# Designing a nanobody against a PemK/MazF toxin

The target is a bacterial PemK/MazF family toxin from a type II toxin-antitoxin system.

Target sequence: MILPIQIVLASLKAGAVIRMNTVFPDGSSAIKRLIVLTNKNEELVLALTTTSNINSPKRDYGKEDIFIKANSEKAFNLDTYIQLNRVIPINTEKIKIDYHQHELIILGEISVHLLEQVYQSIEKSELIEQKFISLILEEKIK

Starting nanobody, numbered sequentially: DVQLVESGGGLVQPGGSLRLSCAASESIFSGRSMAWYRQGPGEQRELVAVIFSDGDTHYADSVKGRFTISRDNAKNMVYLLMSNLRPEDTAVYYCNRFFGEPWGQGTQVTVSS

Computed backbone of the complex, before any changes:
């Protein structure tokens, strides 16, 4: 189902789940399911990545990550971690392009309870830059 | 498990009005954006209106100004008030979470003189 782009942008509120090719700070990229945290002025989306690759060797930073049991959230059909070690900024022009090209899929929303967990973890994070924390918490208040 | 029940459809003349209702379980409804969709004969299902969890509403261009989506969070209900109905509004109407599954049976709306 293809939606009008204005509805797509309006749907990118805190808790929205999208799947798209994601560019990381080191320049690498991968297709990820992302949890949207804010869409400030419809110019910049801030999101968290998730991973279902839970059997890989990892550093202990996954300790702060939030576990989602498979199918407990409709957008996540595998056991998945919400990764709290970084926030991914995404330009909304890229979102428009990728959606029009069928390279971005809207998967739904996380539950209110899970979103509250995410906010609590972000407030206490020592890994996420303070400027992003401030923008994200401004969205929560609204 | 059937957790969505649409109702309020029927036969109506062009220019008439109908109010559709959707009863949802709390597990589907609470804290979630809700939408009405429709599927006409031989057509794909399309979005009609969405009401986001924060109360913002958006409409397909074909129904703007004629249809109003609303929700009652205390009752886990979503409504679609349809005014100035046209023959092209004839469809089965479904409610769900925004991009949700599974689908209910829907409610038939037929606009004909």
């Amino acid at each position: 189902m293809i939606l009008p782009i204005q509805i797509v942008l309006a749907s990118l509120k805190a808790g929205a789940v999208i799947r798209m090719n994601t560019v990381f700070p080191d320049g690498s990229s991968a297709i990820k399911r992302l949890i949207v945290l804010t869409n400030k002025n419809e110019e910049l989306v801030l999101a968290l990545t998730t991973t279902s690759n839970i059997n890989s060797p990892k550093r202990d930073y996954g300790k702060e990550d939030i576990f989602i049991k498979a199918n407990s959230e409709k957008a996540f059909n595998l056991d998945t971690y919400i990764q709290l070690n970084r926030v991914i900024p995404i330009n909304t022009e890229k979102i428009k392009i990728d959606y029009h090209q069928h390279e971005l899929i809207i998967l739904g929303e996380i539950s209110v309870h899970l979103l509250e967990q995410v906010y609590q973890s972000i407030e206490k994070s020592e890994l996420i830059e303070q400027k992003f924390i401030s923008l994200i918490l401004e969205e929560k208040i609204k | 498990d059937v957790q969505l029940v649409e109702s309020g459809g029927g036969l109506v003349q062009p220019g008439g009005s109908l109010r559709l209702s959707c009863a949802a379980s709390e597990s589907i409804f609470s804290g979630r954006s809700m939408a009405w969709y429709r599927q006409g004969p031989g057509e794909q299902r399309e979005l009609v209106a969405v009401i986001f969890s924060d109360g913002d509403t958006h409409y397909a261009d074909s129904v703007k100004g004629r249809f109003t989506i609303s929700r009652d969070n205390a009752k886990n209900m979503v409504y679609l008030l349809m005014s100035n109905l046209r023959p092209e509004d004839t469809a089965v109407y479904y409610c769900n979470r925004f991009f949700g599954e599974p689908w209910g049976q829907g409610t038939q709306v037929t606009v004909s003189s």

Every structure and binding outcome here is predicted by computation rather than measured.

## Across the three CDR loops

Problem: Each step edits the parent, the best design so far. In CDR1, G31 grazes target V112. How does G31S alter recognition of the target?

Solution: Predicted recognition is about unchanged, so the parent stays. Serine finds no steady contact, suggesting a peripheral position.

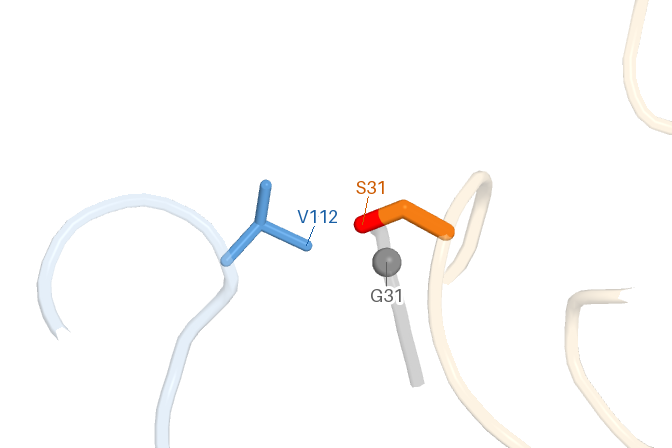
G31S beside target V112, with old residues in gray, new in orange and the target's in blue. The close-ups each come from a single predicted structure, whose polar contacts are dashed; only those that persist from model to model count as bonds in the text.

Problem: In CDR3, F98 rests against target L3, I7 and S11, and F99 against target I106. What happens to binding with F98V+F99V?

Solution: It likely drops sharply, and the parent stays. No reliable complex emerges. Lost hydrophobic bulk may be responsible, but neither swap is isolated.

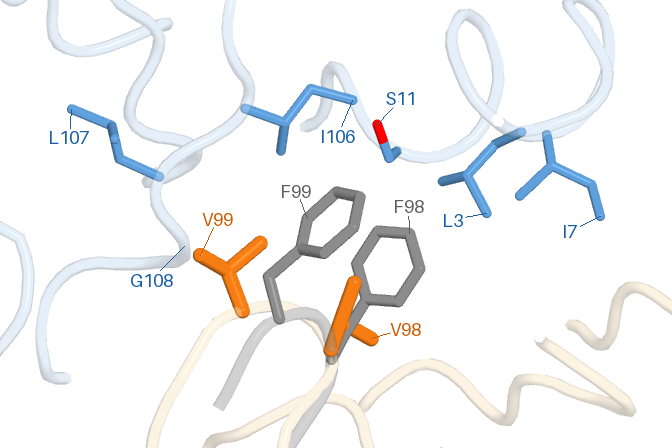
F98V+F99V overlaid on the parent's pose, near target L3, I7, S11 and I106.

Problem: V50 in CDR2 brushes target I7, R97 in CDR3 lies against the like-charged target K74, and F98 covers target L3, I7 and S11. Is V50T+R97E+F98W positive, negative or null for affinity?

Solution: Negative, most likely, so the swaps are dropped. The binder's placement becomes uncertain, leaving the cause unclear.

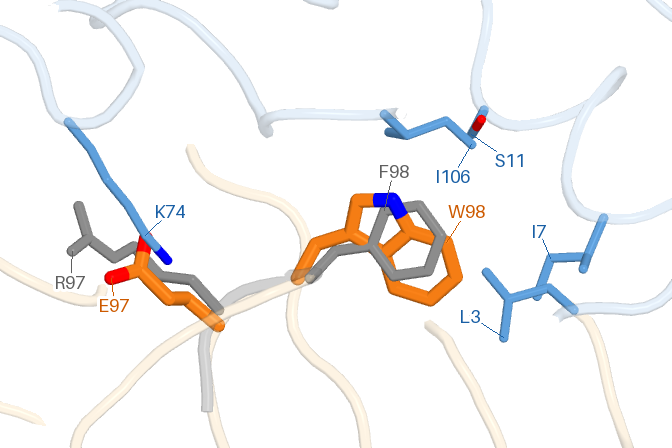
R97E and F98W near target L3, I7, S11 and K74.

Problem: D56 in CDR2 forms a salt bridge with target K13. What does D56V do to complex formation?

Solution: It is predicted to be strongly disfavoured, and D56 stays. The model settles on no clear arrangement, plausibly because valine cannot pair with lysine's charge.

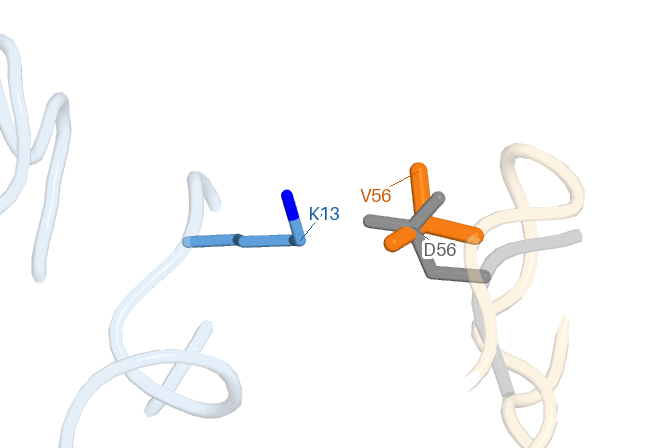
D56V beside target K13.

Problem: G31 and V50 lightly touch target V112 and I7 respectively, while D56 pairs with target K13. How does G31K+V50T+D56Y alter recognition?

Solution: Predicted recognition worsens greatly, and the parent stays. Placement is again uncertain. Losing the salt bridge would fit the previous step, though the other swaps may contribute.

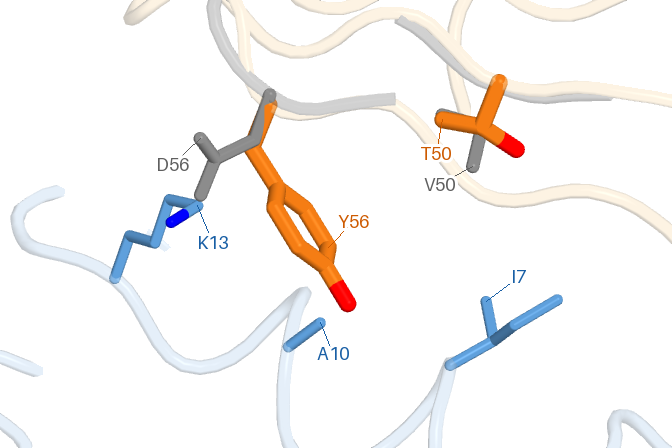
V50T and D56Y overlaid on the parent's pose, near target I7, A10 and K13.

## Around the target's E109 strand and S11 helix

Problem: R32 in CDR1 hydrogen-bonds to the backbone of target E109. What happens to binding with R32F?

Solution: It likely rises sharply, and this becomes the parent. Phenylalanine lies across target E109, I110 and S111, and binder R97 no longer sits close to target K74. Broad ring packing appears to outweigh the lost hydrogen bond.

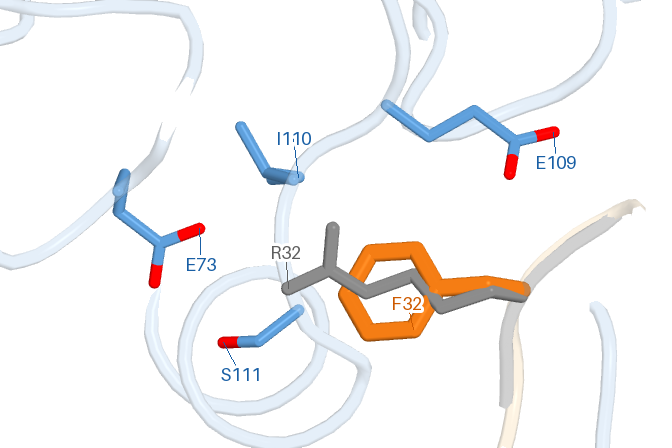
R32F beside target E109, I110 and S111.

Problem: F52 in CDR2 sits against target A10, S11 and K13. Is F52Y positive, negative or null for affinity?

Solution: Negative, most likely, so F52 stays. Tyrosine keeps the same partners, while binder E101 loses a backbone hydrogen bond to target K74. The local contacts do not explain the decline.

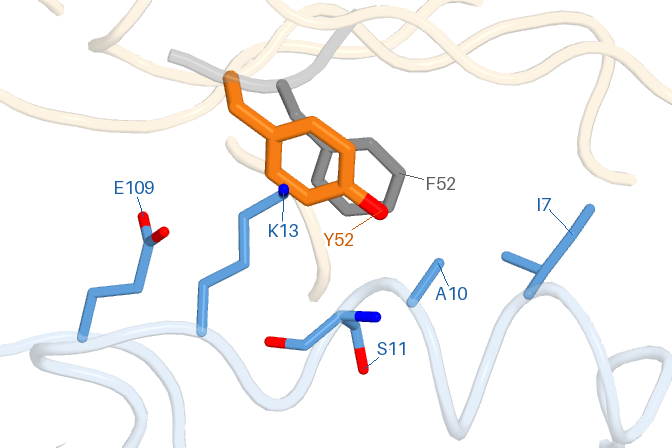
F52Y beside target A10, S11 and K13.

Problem: F32 covers target E109, I110 and S111. What does F32L do to complex formation?

Solution: It is predicted to be disfavoured, so F32 stays. Leucine only skims target E109. Binder F99 gains contact with target G108, but target K74 loses its bond to binder E101 and has R97 nearby again. A flat ring seems to fit better than a branched chain.

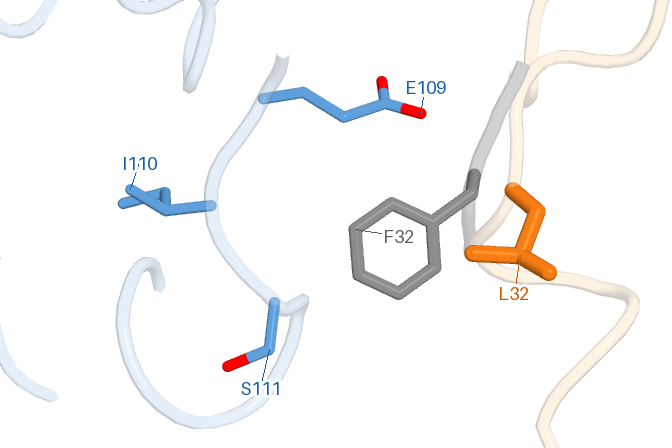
F32L beside target E109, I110 and S111.

Problem: F98 contacts target L3, I7 and S11, and F99 now touches target L3 and I106. How does F98W+F99V alter recognition?

Solution: Predicted recognition improves, and both swaps enter the parent. Tryptophan keeps the same partners, while valine lies along target I106, L107 and G108. A compact side chain may suit that strand, although this step cannot divide the credit.

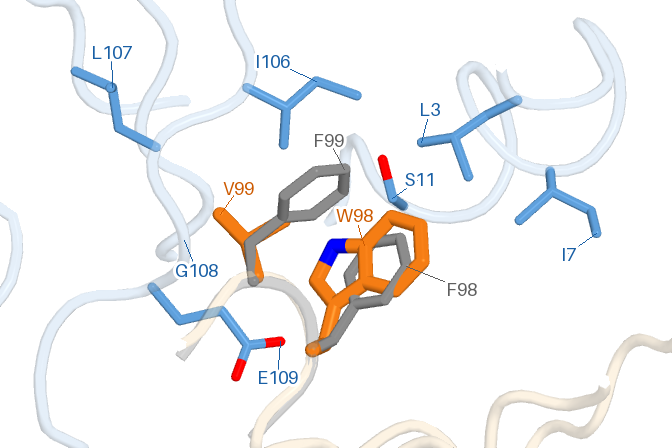
F98W+F99V near target L3, I7, S11 and I106 to G108.

Problem: S33 in CDR1 hydrogen-bonds to target E109 through backbone and side chain. In CDR2, H58 leans on target I7 and A10, and Y59 grazes that I7. What happens to binding with S33F+H58Y+Y59H?

Solution: It likely falls steeply, and the parent stays. No dependable complex emerges. Replacing serine's hydroxyl with a bulky ring is one plausible cause, not tested alone.

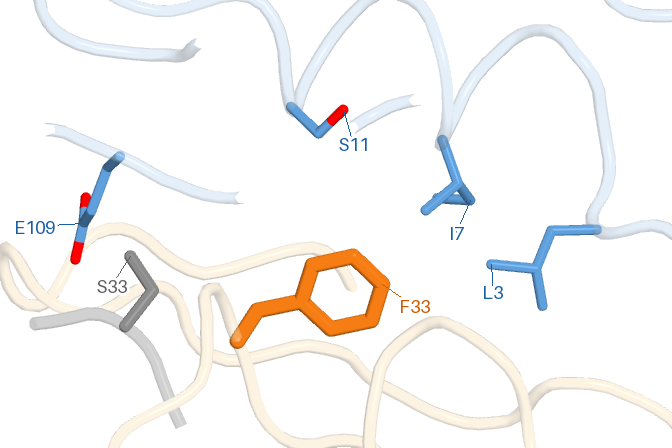
S33F near target L3, I7, S11 and E109.

## The target's lysines and hydrophobic surface

Problem: S53 in CDR2 has no steady partner. In CDR3, W98 covers target L3, I7 and S11, and P102 brushes target K74. Is S53A+W98F+P102D positive, negative or null for affinity?

Solution: Positive, most likely, and all three carry forward. D102 forms a salt bridge with target K74, F98 keeps tryptophan's partners, A53 remains unengaged, and V99 loses target G108. The charge pair is a plausible, unisolated explanation.

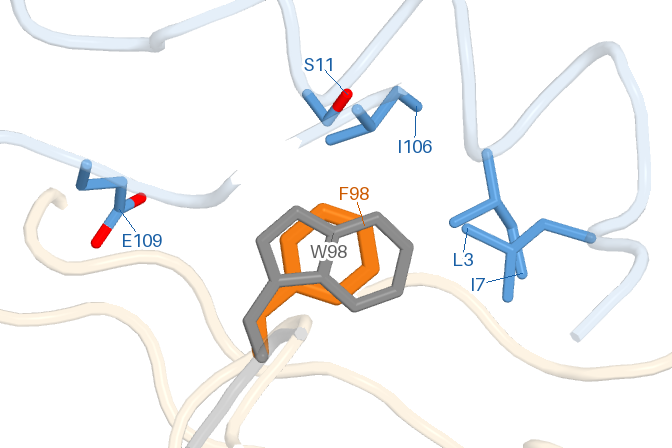
W98F beside target L3, I7 and S11.

Problem: F32 rests on target E109, I110 and S111, and F98 on target L3, I7 and S11. What does F32Q+F98Y do to complex formation?

Solution: It is predicted to be disfavoured, and the parent stays. Tyrosine adds a hydrogen bond to target S11, but glutamine scarcely reaches target E109 and I110, and binder R97 presses against target K74 again. Lost packing and charge repulsion may outweigh the new bond.

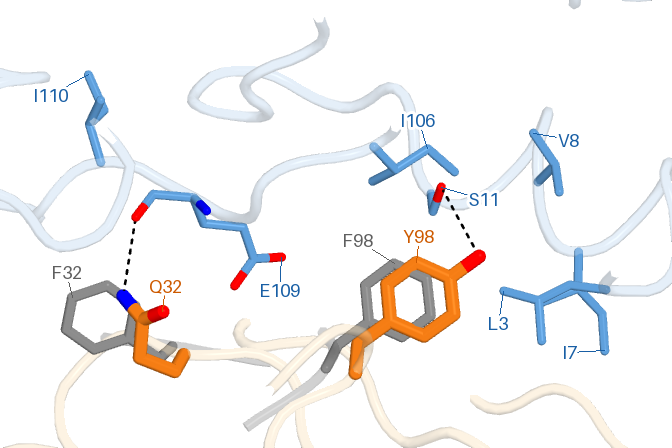
F32Q+F98Y near target L3, I7, S11, E109 and I110.

Problem: In CDR2, D54 lies against target K13 and forms a salt bridge with it, while Y59 skims target I7. How does D54P+Y59I alter recognition?

Solution: Predicted recognition worsens, so both are dropped. Proline touches target K13 without pairing charges, I59 has no steady contact, and binder H58 loses target A10. The missing salt bridge may contribute.

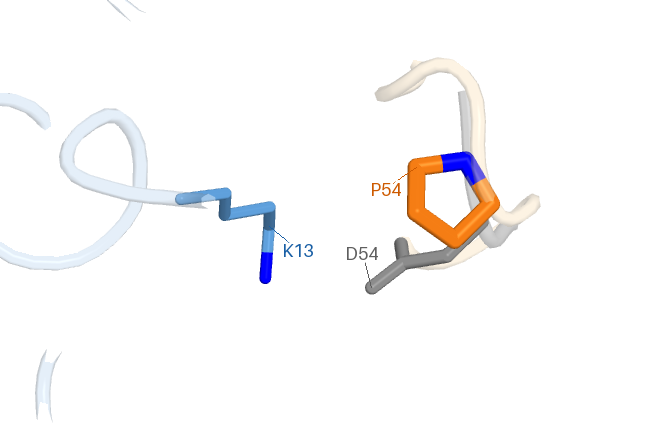
D54P beside target K13.

Problem: V99 sits against target I106 and L107. What happens to binding with V99F?

Solution: It likely goes down, so V99 stays. Phenylalanine touches target L3 and I106 but gives up L107. This lone reversal suggests that valine fits the strand better.

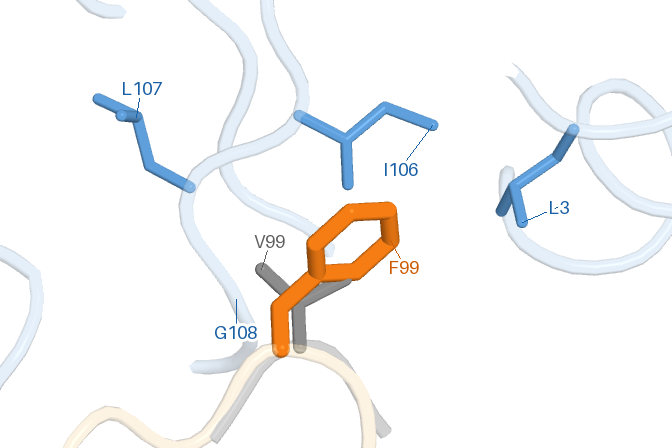
V99F near target L3, I106 and L107.

Problem: F98 spans target L3, I7 and S11. Is F98L positive, negative or null for affinity?

Solution: Strongly negative, most likely, so F98 stays. Leucine retains only target L3. Reaching the helix at I7 and S11 appears to take an aromatic ring.

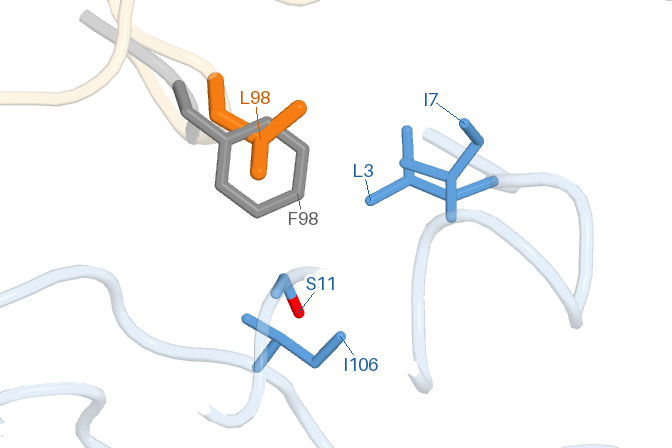
F98L beside target L3, I7 and S11.

## The whole interface

The best design carries R32F+S53A+F99V+P102D. It is predicted to bind far better than the start, with a confidently modelled interface.

Final sequence: DVQLVESGGGLVQPGGSLRLSCAASESIFSGFSMAWYRQGPGEQRELVAVIFADGDTHYADSVKGRFTISRDNAKNMVYLLMSNLRPEDTAVYYCNRFVGEDWGQGTQVTVSS

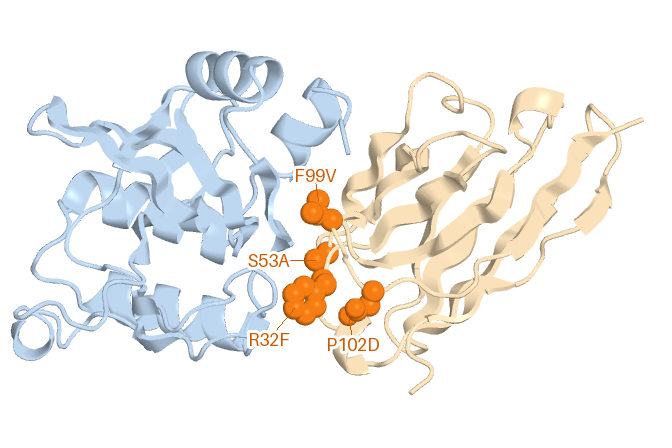
The final complex, with the target pale blue, the binder pale orange and changed side chains as orange spheres.

The predictions favour phenylalanine at binder position 32, over target E109 to S111, and an aromatic ring at 98, over target L3, I7 and S11. Compact V99 suits the target strand at I106 and L107. Acidic side chains meet the target's lysines: D54 and D56 pair with K13, and D102 with K74.

Around these, binder S33 hydrogen-bonds to target E109, and V50, F52 and H58 line the target helix. Framework Y37, R45 and L47 together cover target M1, L3 and I7.

The predictions argue against non-aromatic residues at 32 or 98, tyrosine at 52, phenylalanine at 99 and losing the charge at 56. Combined swaps also caution against removing D54 or placing a bulky ring at 33.